# Shaping a nanobody against a DUF167 protein

The starting design is a 122-residue nanobody that rests against a helix and a neighbouring strand of its target, a DUF167 domain-containing protein from Elusimicrobiota.

Target sequence: MFIKLKVHPGSKTEKIIKKAGDAYEIWIKAPAERGLANASARRALALAMGIDAKKILLIKGAHSPAKIVKIL

Starting nanobody: EVQLQASGGGFVQPGGSLRLSCAASGSISSIRIVGWFRQAPGKEREFVSAISLSGSGLSYYADSVKGRFTISRDNSKNTVYLQMNSLRAEDTATYYCAPSRGGFGDTKNDYWGQGTQVTVSS

Co-folded model of the target and the binder:
Amino acid sequence: MFIKLKVHPGSKTEKIIKKAGDAYEIWIKAPAERGLANASARRALALAMGIDAKKILLIKGAHSPAKIVKIL
Amino acid sequence: EVQLQASGGGFVQPGGSLRLSCAASGSISSIRIVGWFRQAPGKEREFVSAISLSGSGLSYYADSVKGRFTISRDNSKNTVYLQMNSLRAEDTATYYCAPSRGGFGDTKNDYWGQGTQVTVSS
Repeated sequence: MFIKLKVHPGSKTEKIIKKAGDAYEIWIKAPAERGLANASARRALALAMGIDAKKILLIKGAHSPAKIVKIL
Repeated sequence: EVQLQASGGGFVQPGGSLRLSCAASGSISSIRIVGWFRQAPGKEREFVSAISLSGSGLSYYADSVKGRFTISRDNSKNTVYLQMNSLRAEDTATYYCAPSRGGFGDTKNDYWGQGTQVTVSS
């Protein structure tokens, strides 16, 4: 299953909102540095979906706010 | 109609600890996520922490509290806890807990209850 993410790093707020069955929008305070923002986004998504974070694989958009992940 | 009520606040010195409780006043069968929020006078309400009530009970923390606060759930009770350690003056606020069905951290909630006051006094 593939999920579309839009990630807002360096935000004043921290939240995740489900936009559609396959889409989430995530606001995190972590800096735009790819590794920090990506780790926070994966954990937020895992919580929102009620799944293990290890099941979330980044497929596309490692350097972009628009990402695609695969749920294993 | 389910409401979550926060309790356990108090006065504490900097570096001290408090444990907050969040108890449901009705059926929680539709609640997947419980979030903690706080609001200091003159500031906007902000996200503190969230926990999933399903699966492994994964948790998430705002950067400002990470490493100091621990959110947990008692599986035998419909109660969520927030253990607050190494408290600082900036943690002074009214703390609220709120339910969610599919996300966390959204402060647009119609119903917050009274919350519980935490005061960290130097």

All structures and binding changes here come from computational prediction, not measurement. Residues are numbered sequentially along each chain, without an antibody numbering scheme.

The binder's CDR1 and CDR2 loops, with framework residue Tyr60, cover the target helix from Arg43 to Ala48. In CDR3, Phe104 spans helix and strand, while framework residues Phe47 and Asp63 meet target Glu14. Each candidate alters the best design so far, initially this one.

## Glycine for Ser59, lysine for Gly102, tyrosine for Phe104

Problem: Ser59 makes a backbone hydrogen bond to target Arg43, Gly102 grazes target Lys18, Tyr24 and Ala48, and Phe104 lies against target Ile16, Ala44 and Leu47. With glycine, lysine and tyrosine in their respective places, would the complex be more or less stable?

Solution: Less stable, by prediction. No reliable binding arrangement emerges, and the three effects cannot be separated.

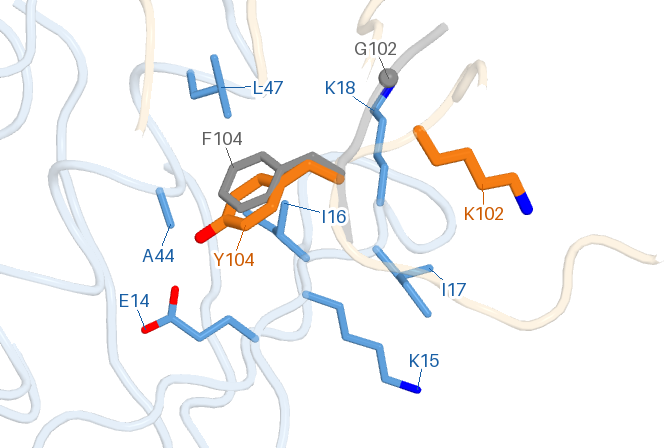
Tyrosine in place of Phe104 and lysine in place of Gly102, with old side chains gray, new ones orange, and target residues including Ile16 and Lys18 blue. In every panel, a dashed line is a polar contact in that particular model; only those that persist from model to model count as bonds in the text.

## Aspartate for Gly105

Problem: Gly105 in CDR3 brushes target Glu14 and Lys15. Is aspartate in its place likely to reinforce the interaction?

Solution: No, it is predicted to undermine it severely. The new contacts are uncertain, but the loop may need glycine's small size or flexibility.

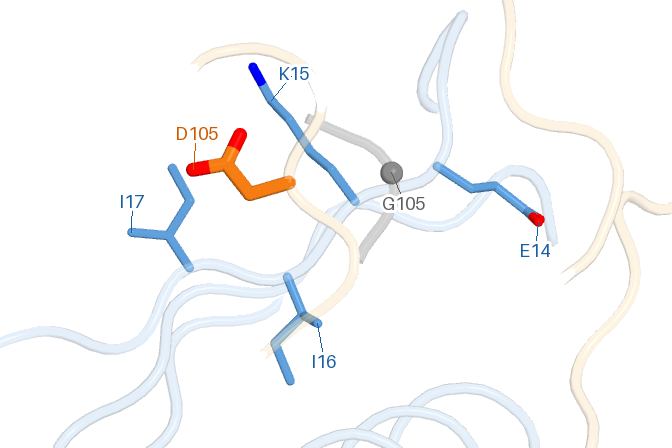
Aspartate in place of Gly105, beside target Glu14 to Ile17.

## Leucine for Ile33, tryptophan for Leu58, alanine for Asp106

Problem: Ile33 in CDR1 contacts target Leu47 and Ala48, Leu58 in CDR2 meets target Arg43, Ala46 and Leu47, and Asp106 in CDR3 skims target Lys15 and Ile17. Assume leucine, tryptophan and alanine replace them, respectively. Is binding predicted to drop?

Solution: Yes, it is predicted to drop. The binder's position becomes uncertain, possibly because its fit along the helix is disturbed.

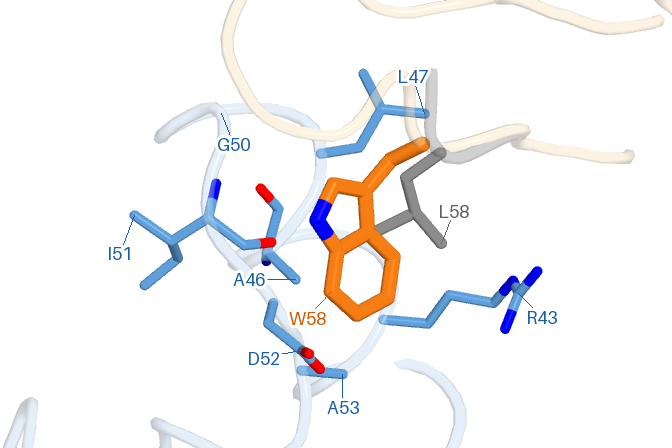
Tryptophan in place of Leu58, overlaid on the earlier pose near target Arg43, Ala46 and Leu47.

## Phenylalanine for Gly105

Problem: Consider phenylalanine in place of Gly105, which lightly touches target Glu14 and Lys15. Is this candidate likely to gain or lose affinity?

Solution: It is expected to lose a great deal, with no dependable pose. Both an acidic and an aromatic replacement do badly, suggesting a problem of space or backbone shape.

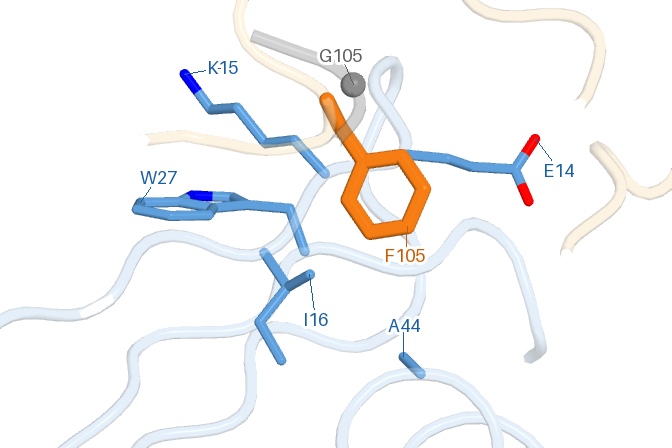
Phenylalanine in place of Gly105, overlaid on the earlier pose near target Glu14, Lys15 and Trp27.

## Tryptophan for Arg32, tyrosine for Phe104, aspartate for Gly105

Problem: Arg32 in CDR1 hydrogen-bonds to the backbone of target Ala48, Phe104 pairs backbones with target Ile16, and Gly105 borders target Lys15. Would tryptophan, tyrosine and aspartate in their respective places compromise the binder's hold?

Solution: Yes, the predicted hold is far weaker, and the contacts are unresolved. Aspartate at 105 is harmful alone and could account for this.

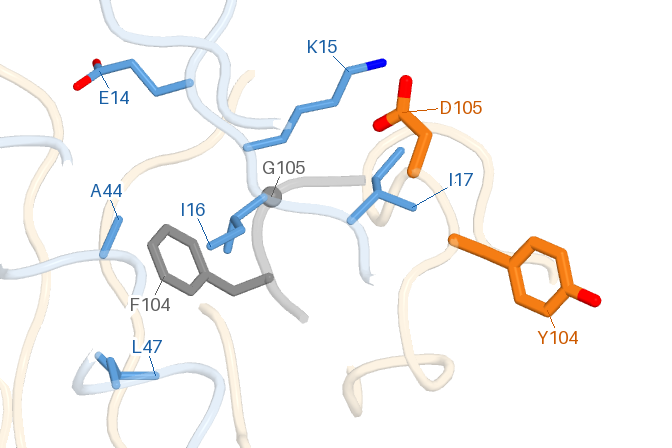
Tyrosine in place of Phe104 and aspartate in place of Gly105, overlaid on the earlier pose near target Glu14 to Ile17.

## Aspartate for Ser59, histidine for Phe104, proline for Gly105

Problem: Ser59 bonds to target Arg43, while Phe104 and Gly105 follow target Glu14 to Ile16. If aspartate, histidine and proline replaced them in that order, would the complex be more or less stable?

Solution: Much less stable in the model, with no clear docking. Histidine is more polar than phenylalanine and proline restricts the backbone, but no single cause is isolated.

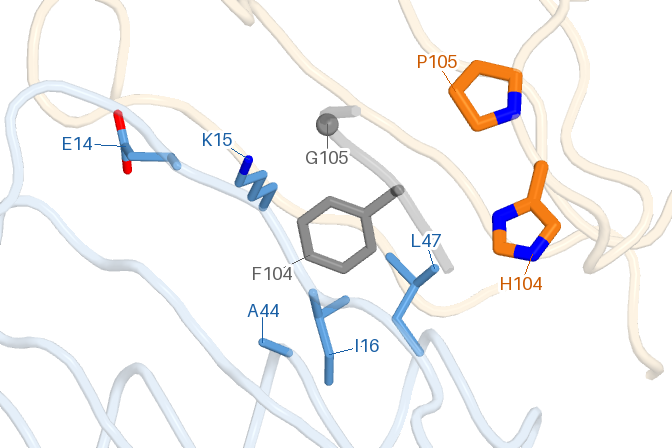
Histidine in place of Phe104 and proline in place of Gly105, overlaid on the earlier pose near target Ile16 and Leu47.

## Threonine for Gly103

Problem: Gly103 in CDR3 just reaches target Ile16 and Ala48. Is threonine in its place likely to strengthen the interaction?

Solution: No, the computed interaction weakens. The geometry is uncertain, though a branched side chain may crowd the space between strand and helix.

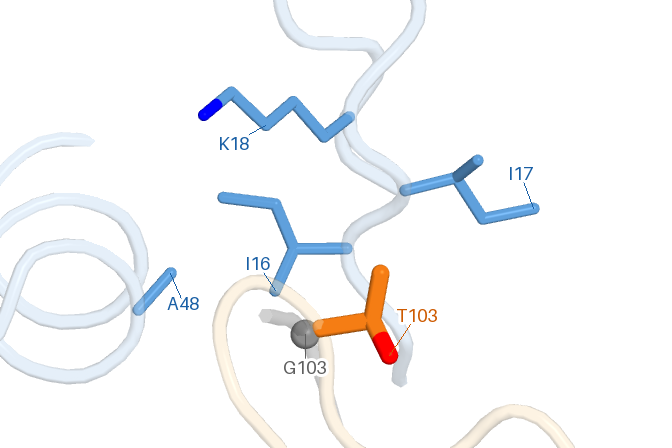
Threonine in place of Gly103, with target Ile16 to Lys18 and Ala48.

## Isoleucine for Val34, threonine for Ser52, glutamine for Ser100

Problem: Ser52 in CDR2 rests on target Leu47, while Val34 in CDR1 and Ser100 in CDR3 lack lasting target contacts. With isoleucine in place of Val34, threonine in place of Ser52 and glutamine in place of Ser100, is binding predicted to fall?

Solution: Yes, predicted binding falls. Without a trustworthy pose, the contacts offer no explanation.

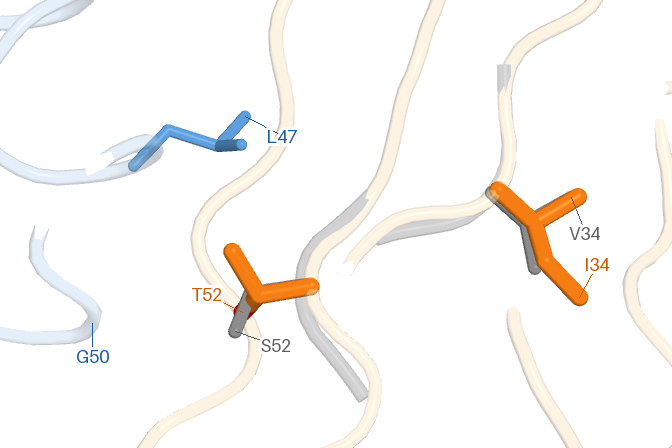
Threonine in place of Ser52 and isoleucine in place of Val34, overlaid on the earlier pose with target Leu47 and Gly50.

## Isoleucine for Ser59

Problem: Ser59 in CDR2 makes a backbone hydrogen bond to target Arg43. Is a candidate with isoleucine in its place likely to gain or lose affinity?

Solution: It is predicted to lose affinity. The bond disappears, Ile59 only grazes target Leu47, and binder Ser52 loses its contact with that leucine. Phe104 gains contact with target Lys15, apparently too little to compensate.

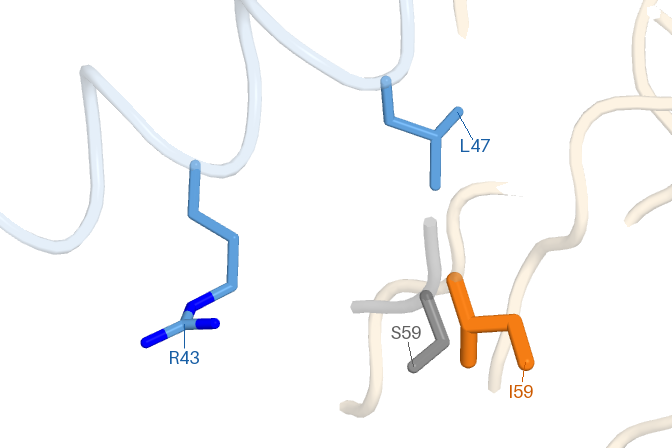
Isoleucine in place of Ser59, with target Arg43 and Leu47.

## Methionine for Arg32

Problem: Arg32 donates a hydrogen bond to the backbone of target Ala48. Would methionine in its place compromise the hold?

Solution: Yes, the modelled hold loosens greatly, leaving no settled pose. Methionine's side chain lacks both the charge and the hydrogen-bond donors, and either might matter.

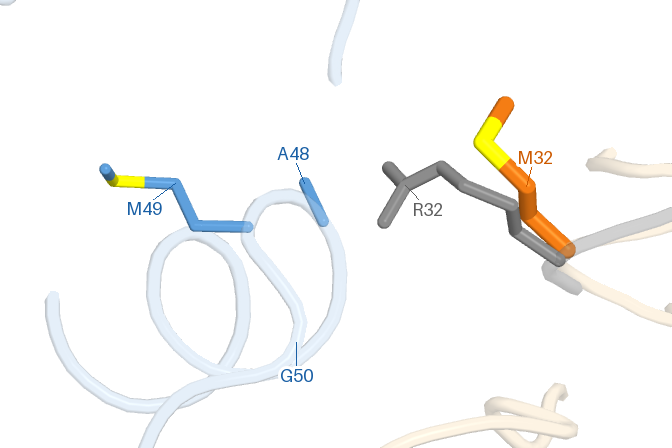
Methionine in place of Arg32, overlaid on the earlier pose near target Ala48 to Gly50.

## Arginine for Ile31, glutamine for Ser100, phenylalanine for Gly102

Problem: Ile31 in CDR1 and Ser100 make no consistent target contact, and Gly102 skims target Lys18, Tyr24 and Ala48. With arginine, glutamine and phenylalanine in their respective places, would the complex be more or less stable?

Solution: Far more stable, by prediction, and all three substitutions carry forward in the best design so far. Phe102 forms a backbone-to-backbone hydrogen bond with target Lys18, and Phe104 gains contact with target Ala48. Arg31 and Gln100 still make no lasting contact. Phenylalanine may steady CDR3 along the strand, but its contribution is not isolated.

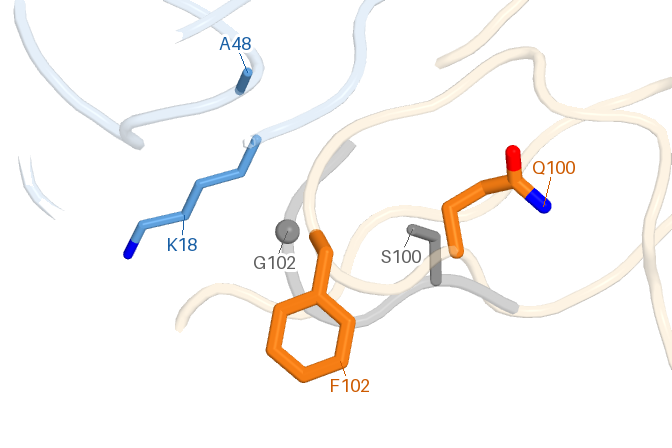
Phenylalanine in place of Gly102 and glutamine in place of Ser100, with target Lys18 and Ala48.

## Isoleucine for Val34

Problem: Val34 has no persistent contact with the target. Is isoleucine in its place likely to reinforce the interaction?

Solution: No, the predicted interaction is much weaker and the pose unclear. Contacts do not explain this, though the extra bulk might disturb the nanobody's own packing.

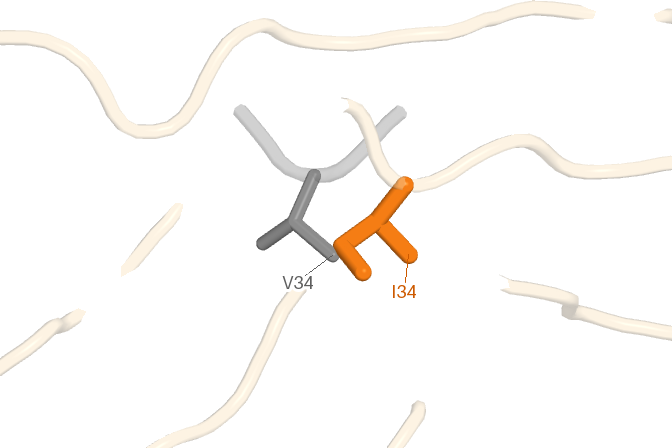
Isoleucine in place of Val34, with no target residue close enough to draw.

## Leucine for Ile33, tyrosine for Phe104, leucine for Gly105

Problem: Ile33 and Phe104 both touch target Leu47 and Ala48, and Gly105 brushes target Glu14 and Lys15. Suppose leucine, tyrosine and leucine take their respective places. Is binding predicted to drop?

Solution: Yes, a steep drop is predicted, with no reliable placement. This fits a need for glycine at 105, although the other substitutions may contribute.

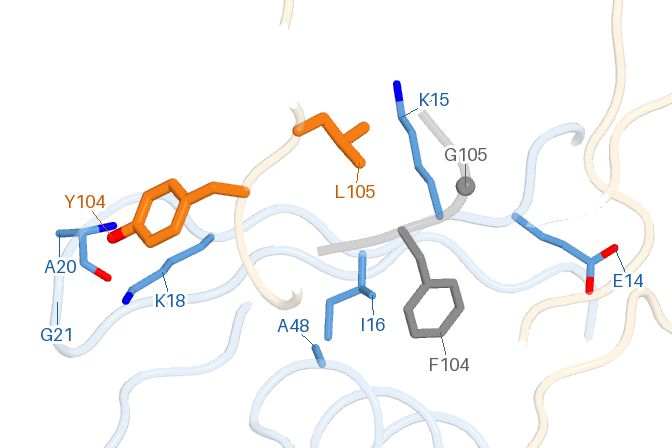
Tyrosine in place of Phe104 and leucine in place of Gly105, overlaid on the earlier pose near target Glu14 to Ile16.

## Serine for Asp106

Problem: Asp106 lightly contacts target Lys15 and Ile17. Is a candidate with serine in its place likely to gain or lose affinity?

Solution: A large loss is expected. The new contacts are unknown, but removing a negative charge near target Lys15 may cost an attraction.

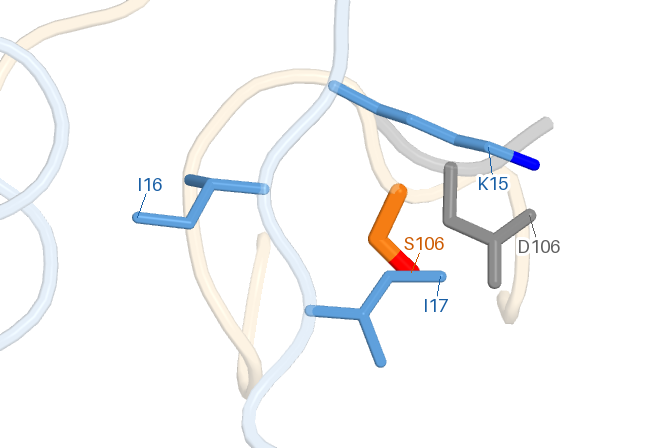
Serine in place of Asp106, overlaid on the earlier pose near target Lys15 to Ile17.

## Phenylalanine for Ile33

Problem: Ile33 sits against target Leu47 and Ala48. Would phenylalanine in its place loosen the binder's hold?

Solution: Yes, the computed hold weakens sharply, and no convincing pose remains. Both residues are hydrophobic, so the ring's size or shape is the likely difficulty.

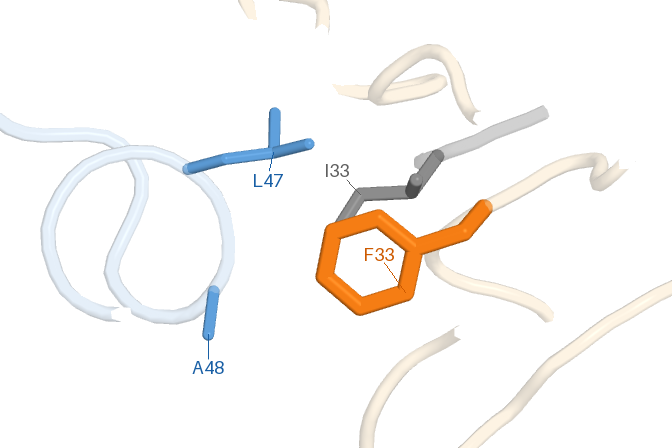
Phenylalanine in place of Ile33, with target Leu47 and Ala48.

## Arginine for Ser52

Problem: Ser52 leans on target Leu47. If arginine took its place, would the complex be more or less stable?

Solution: Much less stable in the prediction. Arg52 hydrogen-bonds to the backbone of target Ala48 and touches target Gly50. However, binder Leu58 trades target Ala46 for Gly50 and Ile51, and binder Phe104 loses target Ala48. The long, charged side chain seems to gain its bond at the expense of packing elsewhere.

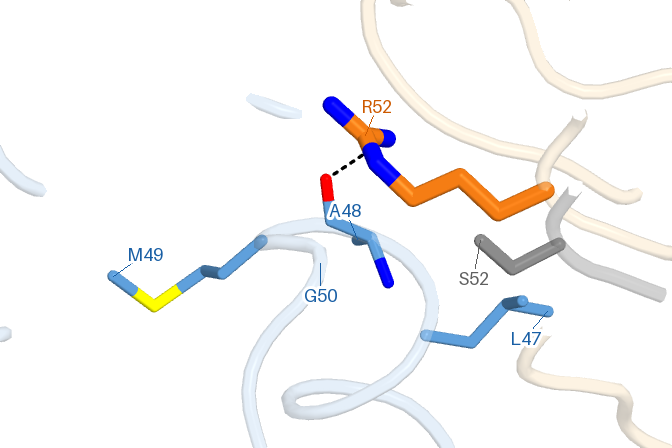
Arginine in place of Ser52, with target Leu47 to Gly50.

## Methionine for Phe104, serine for Asp106, isoleucine for Thr107

Problem: Phe104 bridges target Ile16 and the helix, Asp106 grazes target Lys15 and Ile17, and neighbouring Thr107 has no regular target contact. Are methionine, serine and isoleucine in their respective places likely to reinforce the interaction?

Solution: No, they are predicted to undermine it heavily, leaving the pose uncertain. Serine at 106 does this alone, so little follows about the other two.

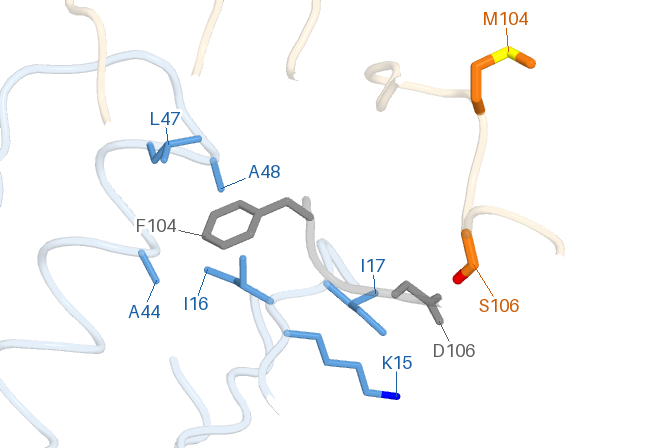
Methionine in place of Phe104 and serine in place of Asp106, overlaid on the earlier pose near target Lys15, Ile16 and Leu47.

## Leucine for Ser52

Problem: Assume leucine is introduced in place of Ser52, which contacts target Leu47. Is binding predicted to drop?

Solution: No, it is predicted to rise, and this becomes the best design so far. Leu52 keeps target Leu47 and adds target Gly50. Arginine reaches that glycine too, so leucine's advantage probably lies in adding nonpolar surface without displacing other contacts.

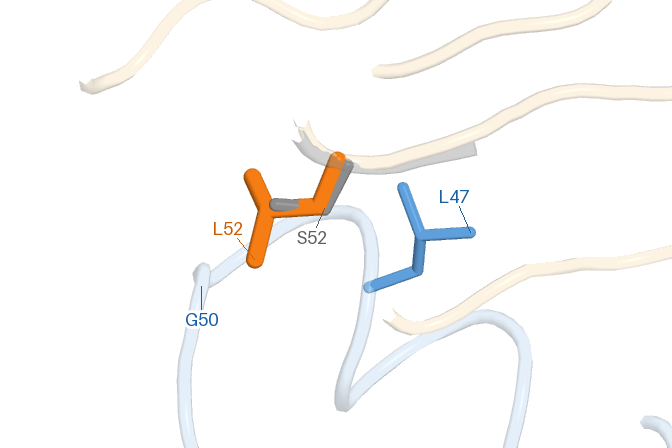
Leucine in place of Ser52, with target Leu47 and Gly50.

## Valine for Phe104

Problem: Phe104 pairs backbones with target Ile16 and nestles among target Ile16, Ala44, Leu47 and Ala48. Is a candidate with valine in its place likely to gain or lose affinity?

Solution: It is expected to lose much of its affinity, with no dependable pose. Valine is probably too short to span this hydrophobic patch.

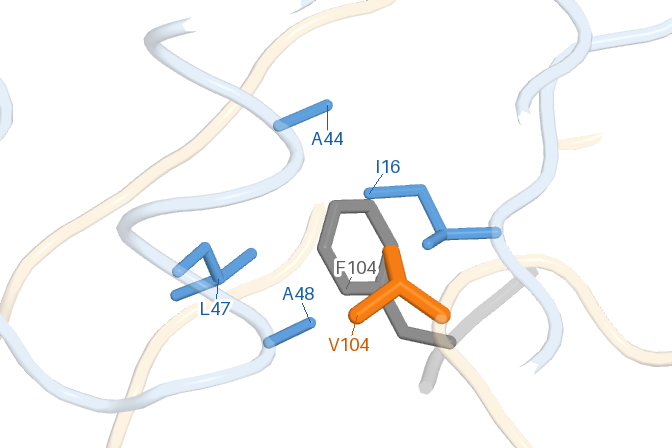
Valine in place of Phe104, with target Ile16, Ala44, Leu47 and Ala48.

## What this target wants from a binder

The best design overall has arginine in place of Ile31, leucine in place of Ser52, glutamine in place of Ser100 and phenylalanine in place of Gly102. Its predicted binding is far better than the starting design's, with moderate confidence in the modelled interface.

Final sequence: EVQLQASGGGFVQPGGSLRLSCAASGSISSRRIVGWFRQAPGKEREFVSAILLSGSGLSYYADSVKGRFTISRDNSKNTVYLQMNSLRAEDTATYYCAPQRFGFGDTKNDYWGQGTQVTVSS

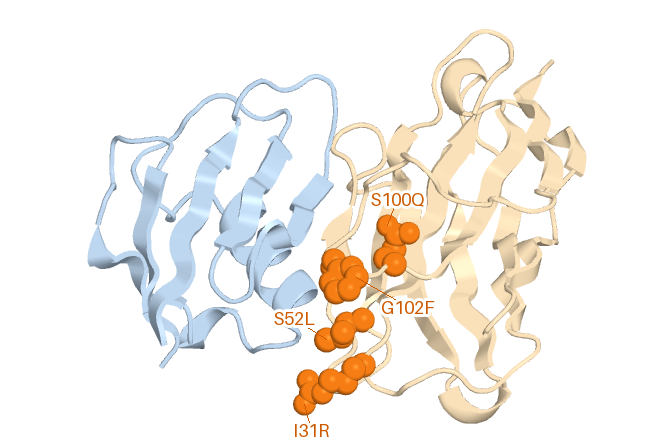
The whole final complex, with the target pale blue, the binder pale orange and side chains that differ from the start as orange spheres.

Along the target strand, the predictions favor backbone pairing of binder positions 102 and 104 with target Lys18 and Ile16. They favor phenylalanine at 104 to reach the helix, glycine at 103 and 105, and aspartate at 106, which ends up against target Ile17. Phe102 is supported only together with Arg31 and Gln100.

Along the helix, they favor medium-sized aliphatic side chains around target Leu47, supplied by binder Ile33, Leu52 and Leu58. Binder Ser59 keeps its backbone bond to target Arg43, and binder Tyr60 covers target Arg43 and Ala44.

The predictions argue against an aromatic ring at binder position 33, arginine at 52, isoleucine at 59, valine at 104, and added bulk at 103 or 105. They also favor keeping binder Arg32 and Val34, even though neither is among the final interface contacts.